# Mutating an antibody Fv against a bacterial HPt domain

The target is an HPt domain-containing protein from unclassified Bacteroidota: MGIKIDLTYLKNMSAGDNGLIKEMIDIFIEQVPEFISEMKSAIKNDDSKALAAVAHKAKSSVAVIGITELAEFLKKLEIIALNNERKNEYPEFLNYFETVSNEAIKELNKISLEL

The starting antibody Fv: VH: EVQLVESGGGLVQPGGSLRLSCAASGFTFSTGFMNWVRQAPGKGLEWVGEIGTKTFDYTTHYAESVKGRFTISRDDSKNSLYLQMNSLKTEDTAVYYCARLLTFSPSSLNPEQFIDPWGQGTTVTVSS VL: DIVMTQTPLSLSVTPGQPASISCKSSQSFQSSDGNNYVNWVLQKPGQSPQRLIYETSNRDSGVPDRFSGSGSGTDFTLKISRVEAEDVGVYYCMQRDEPRTFGQGTKLEIK

A model of the two together, with the target as the first chain:
Amino acid sequence: MGIKIDLTYLKNMSAGDNGLIKEMIDIFIEQVPEFISEMKSAIKNDDSKALAAVAHKAKSSVAVIGITELAEFLKKLEIIALNNERKNEYPEFLNYFETVSNEAIKELNKISLEL
Amino acid sequence: EVQLVESGGGLVQPGGSLRLSCAASGFTFSTGFMNWVRQAPGKGLEWVGEIGTKTFDYTTHYAESVKGRFTISRDDSKNSLYLQMNSLKTEDTAVYYCARLLTFSPSSLNPEQFIDPWGQGTTVTVSS
Amino acid sequence: DIVMTQTPLSLSVTPGQPASISCKSSQSFQSSDGNNYVNWVLQKPGQSPQRLIYETSNRDSGVPDRFSGSGSGTDFTLKISRVEAEDVGVYYCMQRDEPRTFGQGTKLEIK
């Protein structure tokens, strides 16, 4: 348990509209597989610029949803990838993103059902 | 609880073959890179090799001292890691450990997945 | 290959006194924050290795706060502020660049 999702931003942006909050959660849930696929492709192609771009895009989406732990990780990943650093760890970083985002999705589905 | 358990060690003559196994439990095995590390009697730790995940086509890398003789494989459906050792030499005598060797922060979201355990080891003796 | 050089190779310490172990890499790891990510592993007598420190300075779960890691670039240090009898064993630094390598080990004994 221990996932922290801070809904403050979503609630403010939606003016408390639960229907809009649900839509934004659903969009994020649909985006996660694409982020994973793009990260995988960037790593396989040895394309650190592409990896940085995906990390930047995913960071924005994660920040909107309020998953602070992932946002901090993605900020770190973007900086590392922009500087073409620590490339032998990129597969492990993808595993981290995939594992944590899937746990976040489980929590977001619970939240969405209660809205 | 997170566990790694090695097995398959034993006595073998130079030039022989041996297959080690490592059974994993308590974490999602299929998403993690896995490693073999060995320790010769009275010596330090030596990395033997790694195997990646299905995502990365199970790619392997080996220490120079074992290239061409050792093969790492995994079966994600059985949560198992393997080390096939061929053309064994007396200098391969060691305790063999399986390990994850993670380098980055644990996650509060799934802390069991980011525990970095070592197994208890299995002893391989290569002797005439 | 990146060589990790530990000093000293052996330490004999009176209980309650501090200990310091150095690990130097033959190459600087590339990092925007100036850090190389080094783990510290302890192997107690008759036991398998266990991770003590990850990402240079973070203690693993259950590791006493008398252990601290620091370093950047090519130079990394493990400090024990007050050595206790349970701290005996061999300490290894490890880097996870390609290929992964360990330092030679530093044996800590009680005087």
């Amino acid at each position: 348990m221990g996932i922290k999702i801070d809904l403050t931003y979503l609630k403010n942006m939606s003016a408390g509209d639960n229907g809009l909050i649900k839509e934004m959660i659903d969009i994020f849930i649909e985006q996660v597989p694409e982020f994973i696929s793009e990260m995988k492709s960037a790593i396989k192609n040895d394309d650190s610029k592409a990896l940085a771009a995906v990390a930047h895009k995913a960071k924005s989406s994660v920040a909107v949803i309020g998953i602070t732990e992932l946002a901090e990780f993605l900020k770190k990943l973007e900086i590392i990838a922009l500087n073409n650093e620590r490339k032998n760890e990129y597969p492990e970083f993808l595993n981290y993103f995939e594992t944590v985002s899937n746990e976040a999705i489980k929590e977001l589905n619970k939240i969405s059902l209660e809205l | 609880e997170v566990q790694l358990v090695e097995s398959g060690g034993g006595l073998v003559q130079p030039g022989g073959s041996l297959r080690l196994s490592c059974a994993a439990s308590g974490f999602t095995f299929s998403t993690g890179f896995m490693n073999w590390v060995r320790q010769a009697p009275g010596k330090g730790l030596e990395w033997v090799g790694e195997i990646g995940t299905k995502t990365f086509d199970y790619t392997t890398h080996y220490a120079e001292s074992v290239k061409g003789r050792f093969t790492i494989s995994r079966d994600d459906s059985k949560n198992s890691l393997y080390l096939q050792m061929n053309s064994l030499k007396t200098e391969d005598t060691a305790v063999y450990y399986c390990a994850r060797l993670l380098t980055f922060s644990p996650s509060s979201l799934n802390p069991e997945q980011f525990i970095d355990p070592w197994g208890q080891g299995t002893t391989v003796t290569v002797s005439s | 290959d990146i060589v990790m050089t530990q000093t000293p190779l052996s330490l004999s310490v009176t209980p309650g006194q501090p200990a310091s172990i150095s690990c130097k890499s033959s190459q600087s790891f590339q990092s925007s924050d100036g850090n190389n990510y080094v783990n510290w592993v302890l192997q107690k007598p008759g036991q398998s290795p266990q991770r003590l420190i990850y990402e240079t300075s973070n203690r693993d779960s259950g590791v006493p706060d008398r252990f601290s890691g620091s370093g950047s670039g090519t130079d990394f240090t493990l400090k024990i502020s007050r050595v206790e009898a349970e701290d005996v064993g061999v300490y290894y630094c490890m880097q996870r660049d390609e290929p992964r390598t360990f330092g030679q080990g530093t044996k800590l004994e009680i005087k």

The site is mostly helical. Hydrophobic residues such as Pro91, Phe93, Tyr96 and Val100 share it with acidic Glu69, Glu89 and Glu92, several lysines, and a loop carrying Glu85 and Arg86.

Binder residues carry H: or L: for the heavy or light chain, and target residues have no prefix. Numbering runs sequentially along each chain. All structures and changes in binding are computed, and none has been confirmed by experiment.

## H:Thr55Val

In CDR-H2, H:Thr55 rests against Lys40. The predicted effect of valine here is unfavorable for binding. The mutant cannot be placed reliably on the target, but since the two side chains are similar in size, the lost hydroxyl is the likely cause.

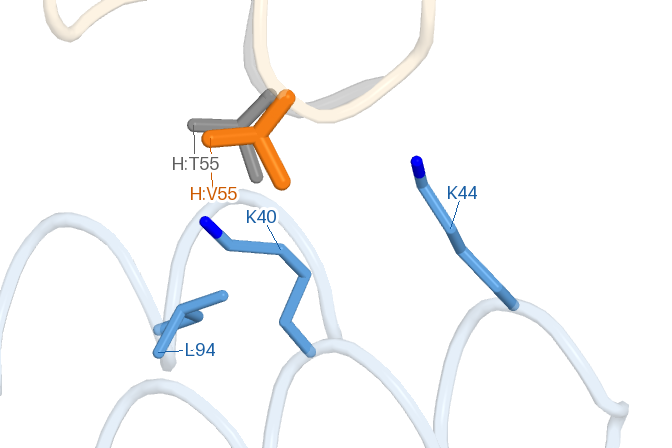
H:Thr55Val laid onto the earlier design's pose, with the old side chain gray, the new one orange, and target residues Lys40, Lys44 and Leu94 blue. Only one of the repeated predictions is pictured each time, with dashes for its possible hydrogen bonds; the text goes by what most predictions agree on, which may be fewer bonds.

## H:Thr103Lys

H:Thr103 in CDR-H3 grazes Glu89 and Glu92. In silico, lysine should lower affinity for the target. No dependable pose emerges. Despite the attractive charges nearby, there may be too little room for so long a side chain.

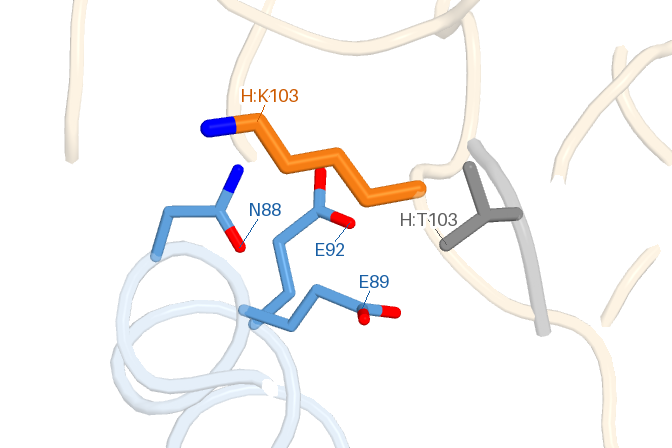
H:Thr103Lys with Asn88, Glu89 and Glu92.

## H:Ser108Leu + H:Asn110Pro

Further along CDR-H3, H:Ser108 brushes Glu69, while H:Asn110 has no steady partner. Bearing both mutations, the binder is predicted to bind less strongly. Its contacts are uncertain, and either leucine's bulk or proline's backbone constraint could disturb the loop.

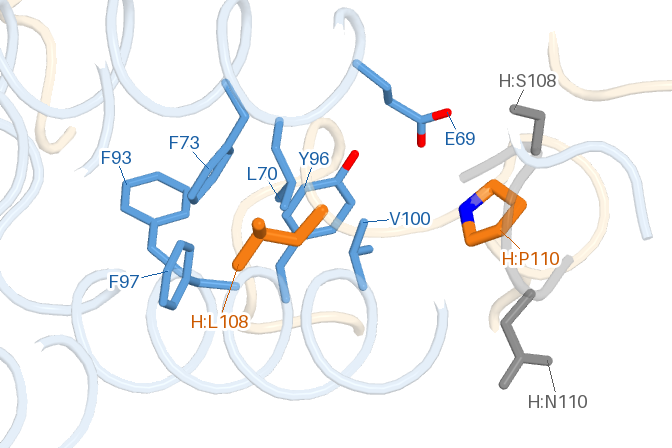
H:Ser108Leu + H:Asn110Pro laid onto the earlier design's pose, with Glu69, Phe73, Tyr96 and Val100.

## H:Ser108Asn + L:Glu55Tyr

This mutant changes the same serine along with L:Glu55 of CDR-L2, which forms a salt bridge with Lys76. The modelled complex binds less tightly than the best design so far. Its geometry is unresolved. Neutral tyrosine cannot keep the salt bridge, though the asparagine may also contribute.

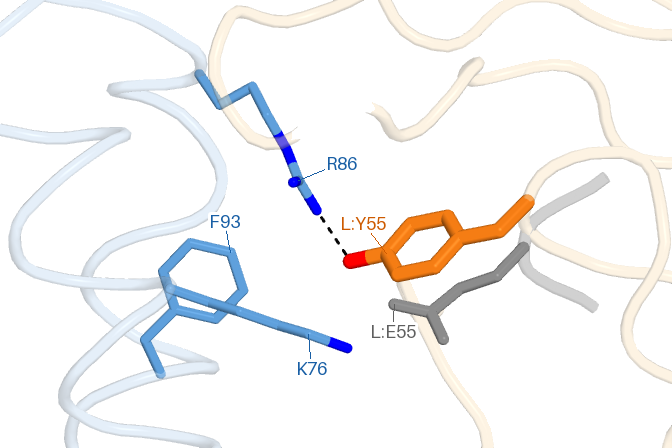
L:Glu55Tyr with Lys76, Arg86 and Phe93.

## H:Asn110His

H:Asn110, with no lasting target contact, now changes alone. The histidine mutant is predicted to be about as effective a binder, and is not kept. Histidine settles against Glu103 while H:Leu109 loses its contact with Glu69, so gain and loss may cancel.

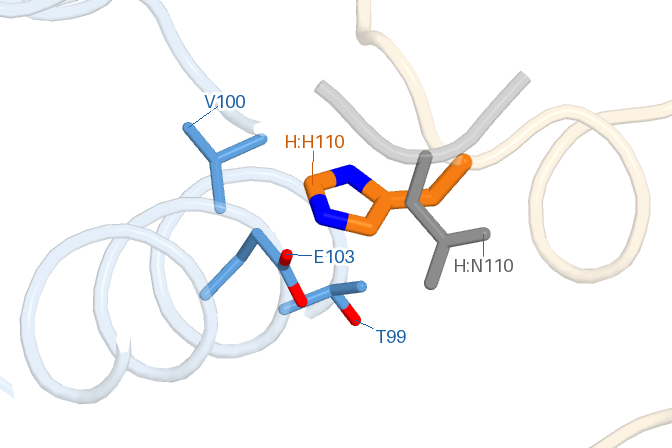
H:Asn110His with Thr99, Val100 and Glu103.

## H:Phe114Ile + L:Ser32Thr

H:Phe114 in CDR-H3 lies against Tyr96, Thr99 and Val100. L:Ser32 in CDR-L1 touches Asn83 and makes a backbone hydrogen bond with Glu85. The mutant's computed interface is likely worse than that of the best design so far. With no trustworthy pose, the cause stays open: isoleucine may cover the hydrophobic patch less well, or threonine's methyl may crowd the target loop.

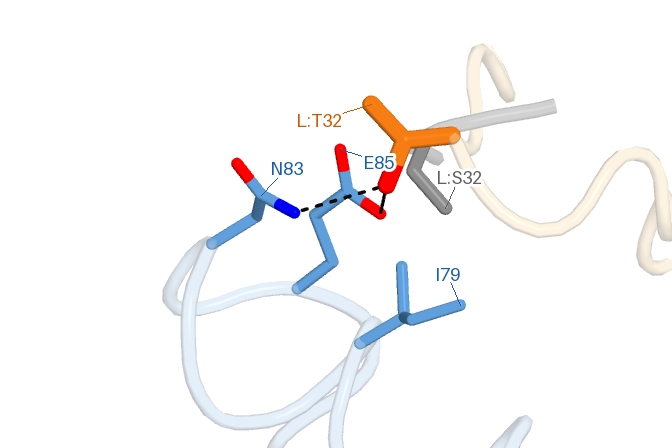
L:Ser32Thr with Ile79, Asn83 and Glu85.

## L:Ser31Lys

L:Ser31 in CDR-L1 only skims Glu85. The predicted effect of lysine is roughly neutral, and the starting design stays. The longer side chain reaches Glu85 and Arg86, but L:Asp97 loses its hydrogen bond to Asn88. Attraction to the glutamate may be offset by repulsion from the arginine.

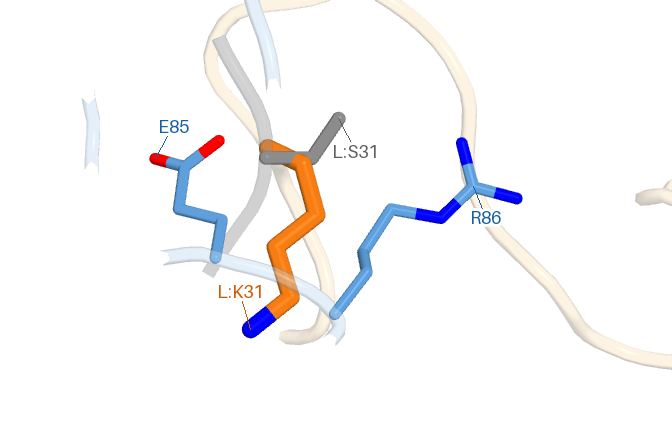
L:Ser31Lys with Glu85 and Arg86.

## L:Asp97Lys

L:Asp97 in CDR-L3 hydrogen-bonds to Asn88. In silico, lysine should raise affinity, and this mutant becomes the best design so far.

The lysine hardly meets Asn88, so its own contacts do not explain the gain. Elsewhere, H:Phe56 picks up Lys44 and H:Thr103 gains a backbone hydrogen bond with Glu92, while H:Thr31 loses one with Asn95. Reversing the charge may suit a stretch of target that includes Glu89 and Glu92.

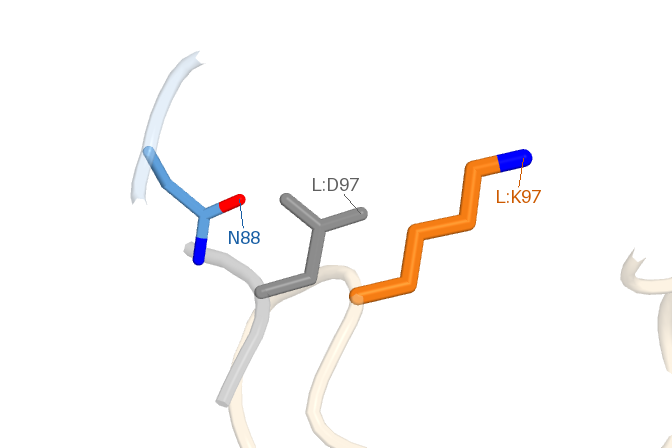
L:Asp97Lys with Asn88.

## H:Ser107Asn + L:Ser31Tyr

With L:Lys97 carried forward, H:Ser107 in CDR-H3 hydrogen-bonds to Glu69 and L:Ser31 leans on Arg86. Bearing the two new mutations, the binder is expected to bind less strongly. Tyrosine contacts Glu85 and Arg86, but asparagine keeps only a faint touch on Glu69. The lost hydrogen bond may outweigh the added packing.

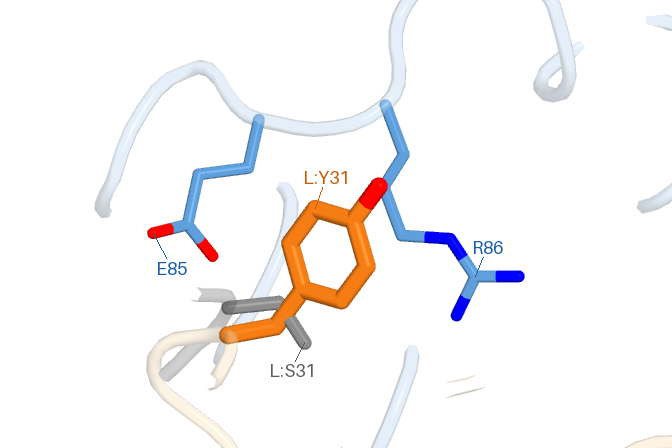
L:Ser31Tyr with Glu85 and Arg86.

## H:Ser108Leu

In the best design so far, H:Ser108 also hydrogen-bonds to Glu69. The complex with leucine here is predicted to be less tight. No clear binding mode appears, but this single change points to the serine itself: leucine is bulkier and has no hydroxyl to offer a carboxylate.

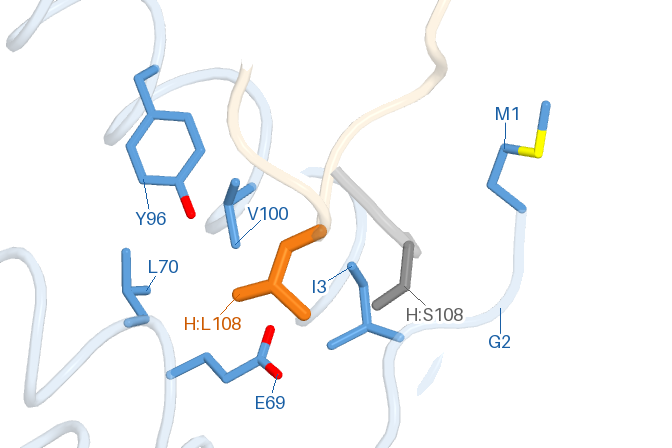
H:Ser108Leu with Ile3, Glu69, Tyr96 and Val100.

## L:Ser32Asp + L:Tyr37Phe

In CDR-L1, L:Ser32 hydrogen-bonds to Asn83 and Glu85, while L:Tyr37 lies against Arg86 and hydrogen-bonds to its backbone. This mutant is predicted to be a far weaker binder. Its placement is unreliable, and both mutations are suspects. Aspartate would put a negative charge beside Glu85, and phenylalanine lacks tyrosine's hydrogen-bonding hydroxyl.

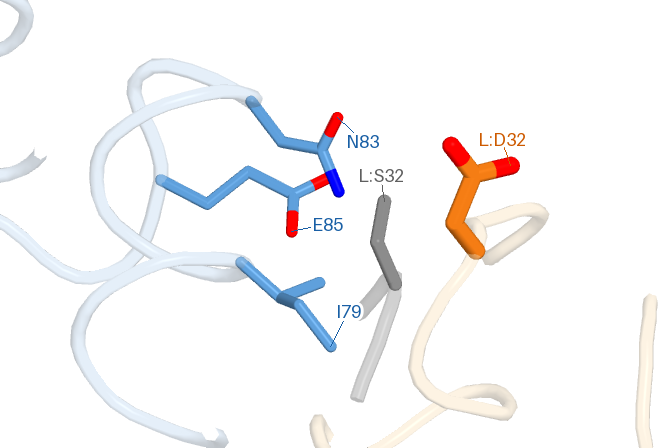
L:Ser32Asp with Ile79, Asn83 and Glu85.

## H:Leu102Val + H:Ser108Gly

H:Leu102 in CDR-H3 just reaches Glu92, and H:Ser108 bonds to Glu69. With both shortened, the computed interface is likely worse. The new contacts cannot be read with confidence. Glycine removes the hydroxyl and may loosen the loop, although valine could share the blame.

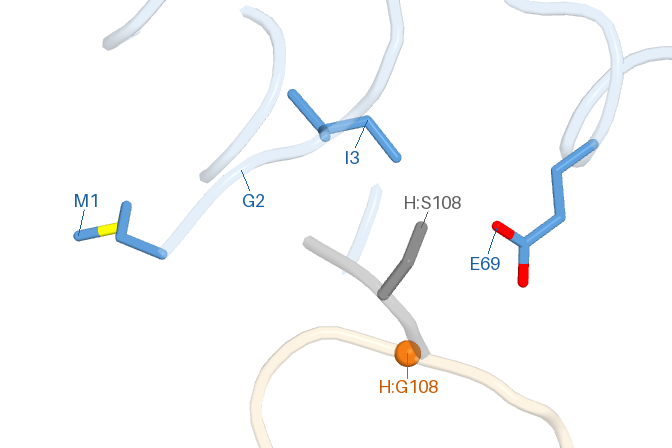
H:Ser108Gly with Met1, Gly2, Ile3 and Glu69.

## H:Phe56Ile + L:Asp33Gly

H:Phe56 in CDR-H2 sits among Ile43, Lys44, Pro91 and Leu94. L:Asp33 in CDR-L1 touches Ile80 and forms a salt bridge with Arg86. The pair's predicted effect is about neutral, and it is not carried forward.

Isoleucine keeps only Pro91, glycine scarcely reaches Glu85 and Arg86, and H:Thr55 lets go of Lys40 and Lys44. Meanwhile, H:Phe33 gains Glu92 and Asn95, and H:Thr31 trades its hydrogen bond to Asn95 for a backbone one. This rearrangement in CDR-H1 may offset the losses.

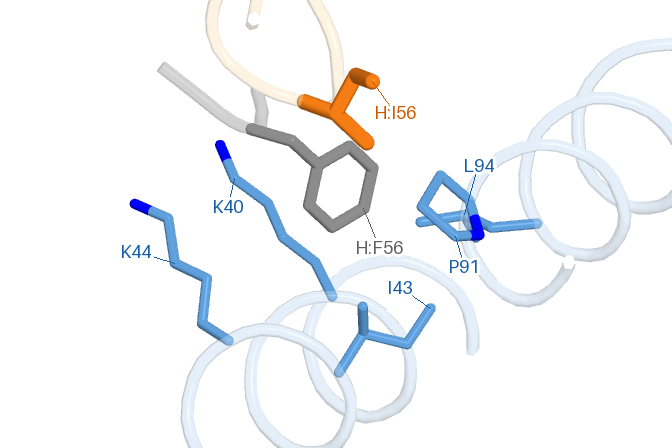
H:Phe56Ile with Lys40, Ile43, Lys44, Pro91 and Leu94.

## H:Thr103Ala + L:Tyr37Gln

H:Thr103 now hydrogen-bonds to Glu92 through both side chain and backbone, and L:Tyr37 holds Arg86. In silico, this pair should raise affinity by a large margin, making it the best design so far.

Alanine keeps the backbone bond with Glu92 and fits against Glu89. Glutamine gives up the bond to Arg86's backbone, but touches Arg86 and Glu89 and hydrogen-bonds to Asn88 and Glu89. H:Leu102 also settles onto Glu92, and L:Glu55 onto Arg86. Smaller side chains may allow a closer fit, with glutamine's amide suiting its polar neighbors, but neither mutation can be credited alone.

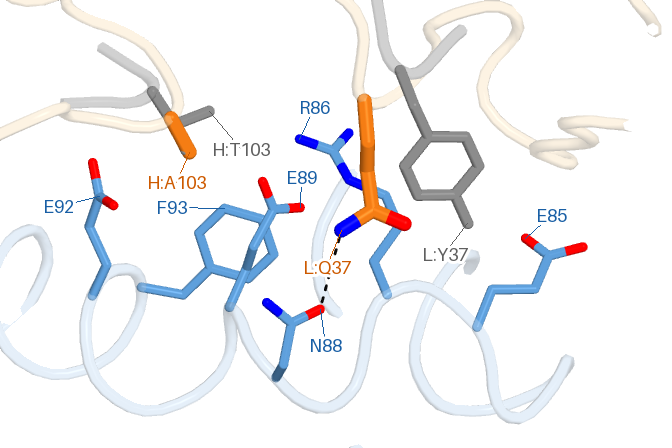
H:Thr103Ala + L:Tyr37Gln with Arg86, Asn88, Glu89 and Glu92.

## The final design: H:Thr103Ala + L:Tyr37Gln + L:Asp97Lys

The best design overall: VH: EVQLVESGGGLVQPGGSLRLSCAASGFTFSTGFMNWVRQAPGKGLEWVGEIGTKTFDYTTHYAESVKGRFTISRDDSKNSLYLQMNSLKTEDTAVYYCARLLAFSPSSLNPEQFIDPWGQGTTVTVSS VL: DIVMTQTPLSLSVTPGQPASISCKSSQSFQSSDGNNQVNWVLQKPGQSPQRLIYETSNRDSGVPDRFSGSGSGTDFTLKISRVEAEDVGVYYCMQRKEPRTFGQGTKLEIK

It is predicted to bind far better than the start, and its modelled interface is moderately confident.

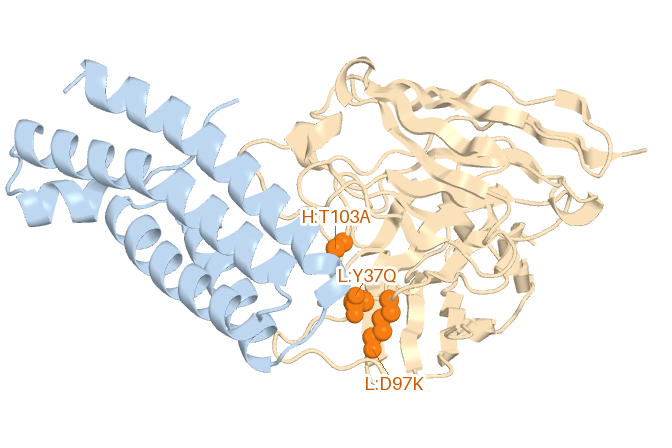
The final complex, target pale blue and binder pale orange, with H:Thr103Ala, L:Tyr37Gln and L:Asp97Lys as orange spheres.

## What this target wants from a binder

The predictions favor hydrophobic packing supported by well-placed polar groups. H:Phe104 covers Phe73, Phe93 and Tyr96, and H:Phe114 covers Tyr96, Thr99 and Val100, although neither ring is tested alone. Along the target's Asn88 to Glu92 stretch, the favored combination is small H:Ala103 with hydrogen-bonding L:Gln37, plus lysine in place of L:Asp97.

Small hydroxyl side chains appear to suit H:Ser107 and H:Ser108 at Glu69, L:Ser32 at Asn83 and Glu85, and H:Thr55 at Lys40, with single mutations supporting H:Thr55 and H:Ser108. Acidic L:Glu55 pairs with Lys76 and Arg86.

The predictions argue against valine at H:55, leucine at H:108 and lysine at H:103. Paired mutations also cast doubt on an acid at L:32 and on losing the charge at L:55. Extra contacts from H:110 or L:31 bring no predicted gain by themselves.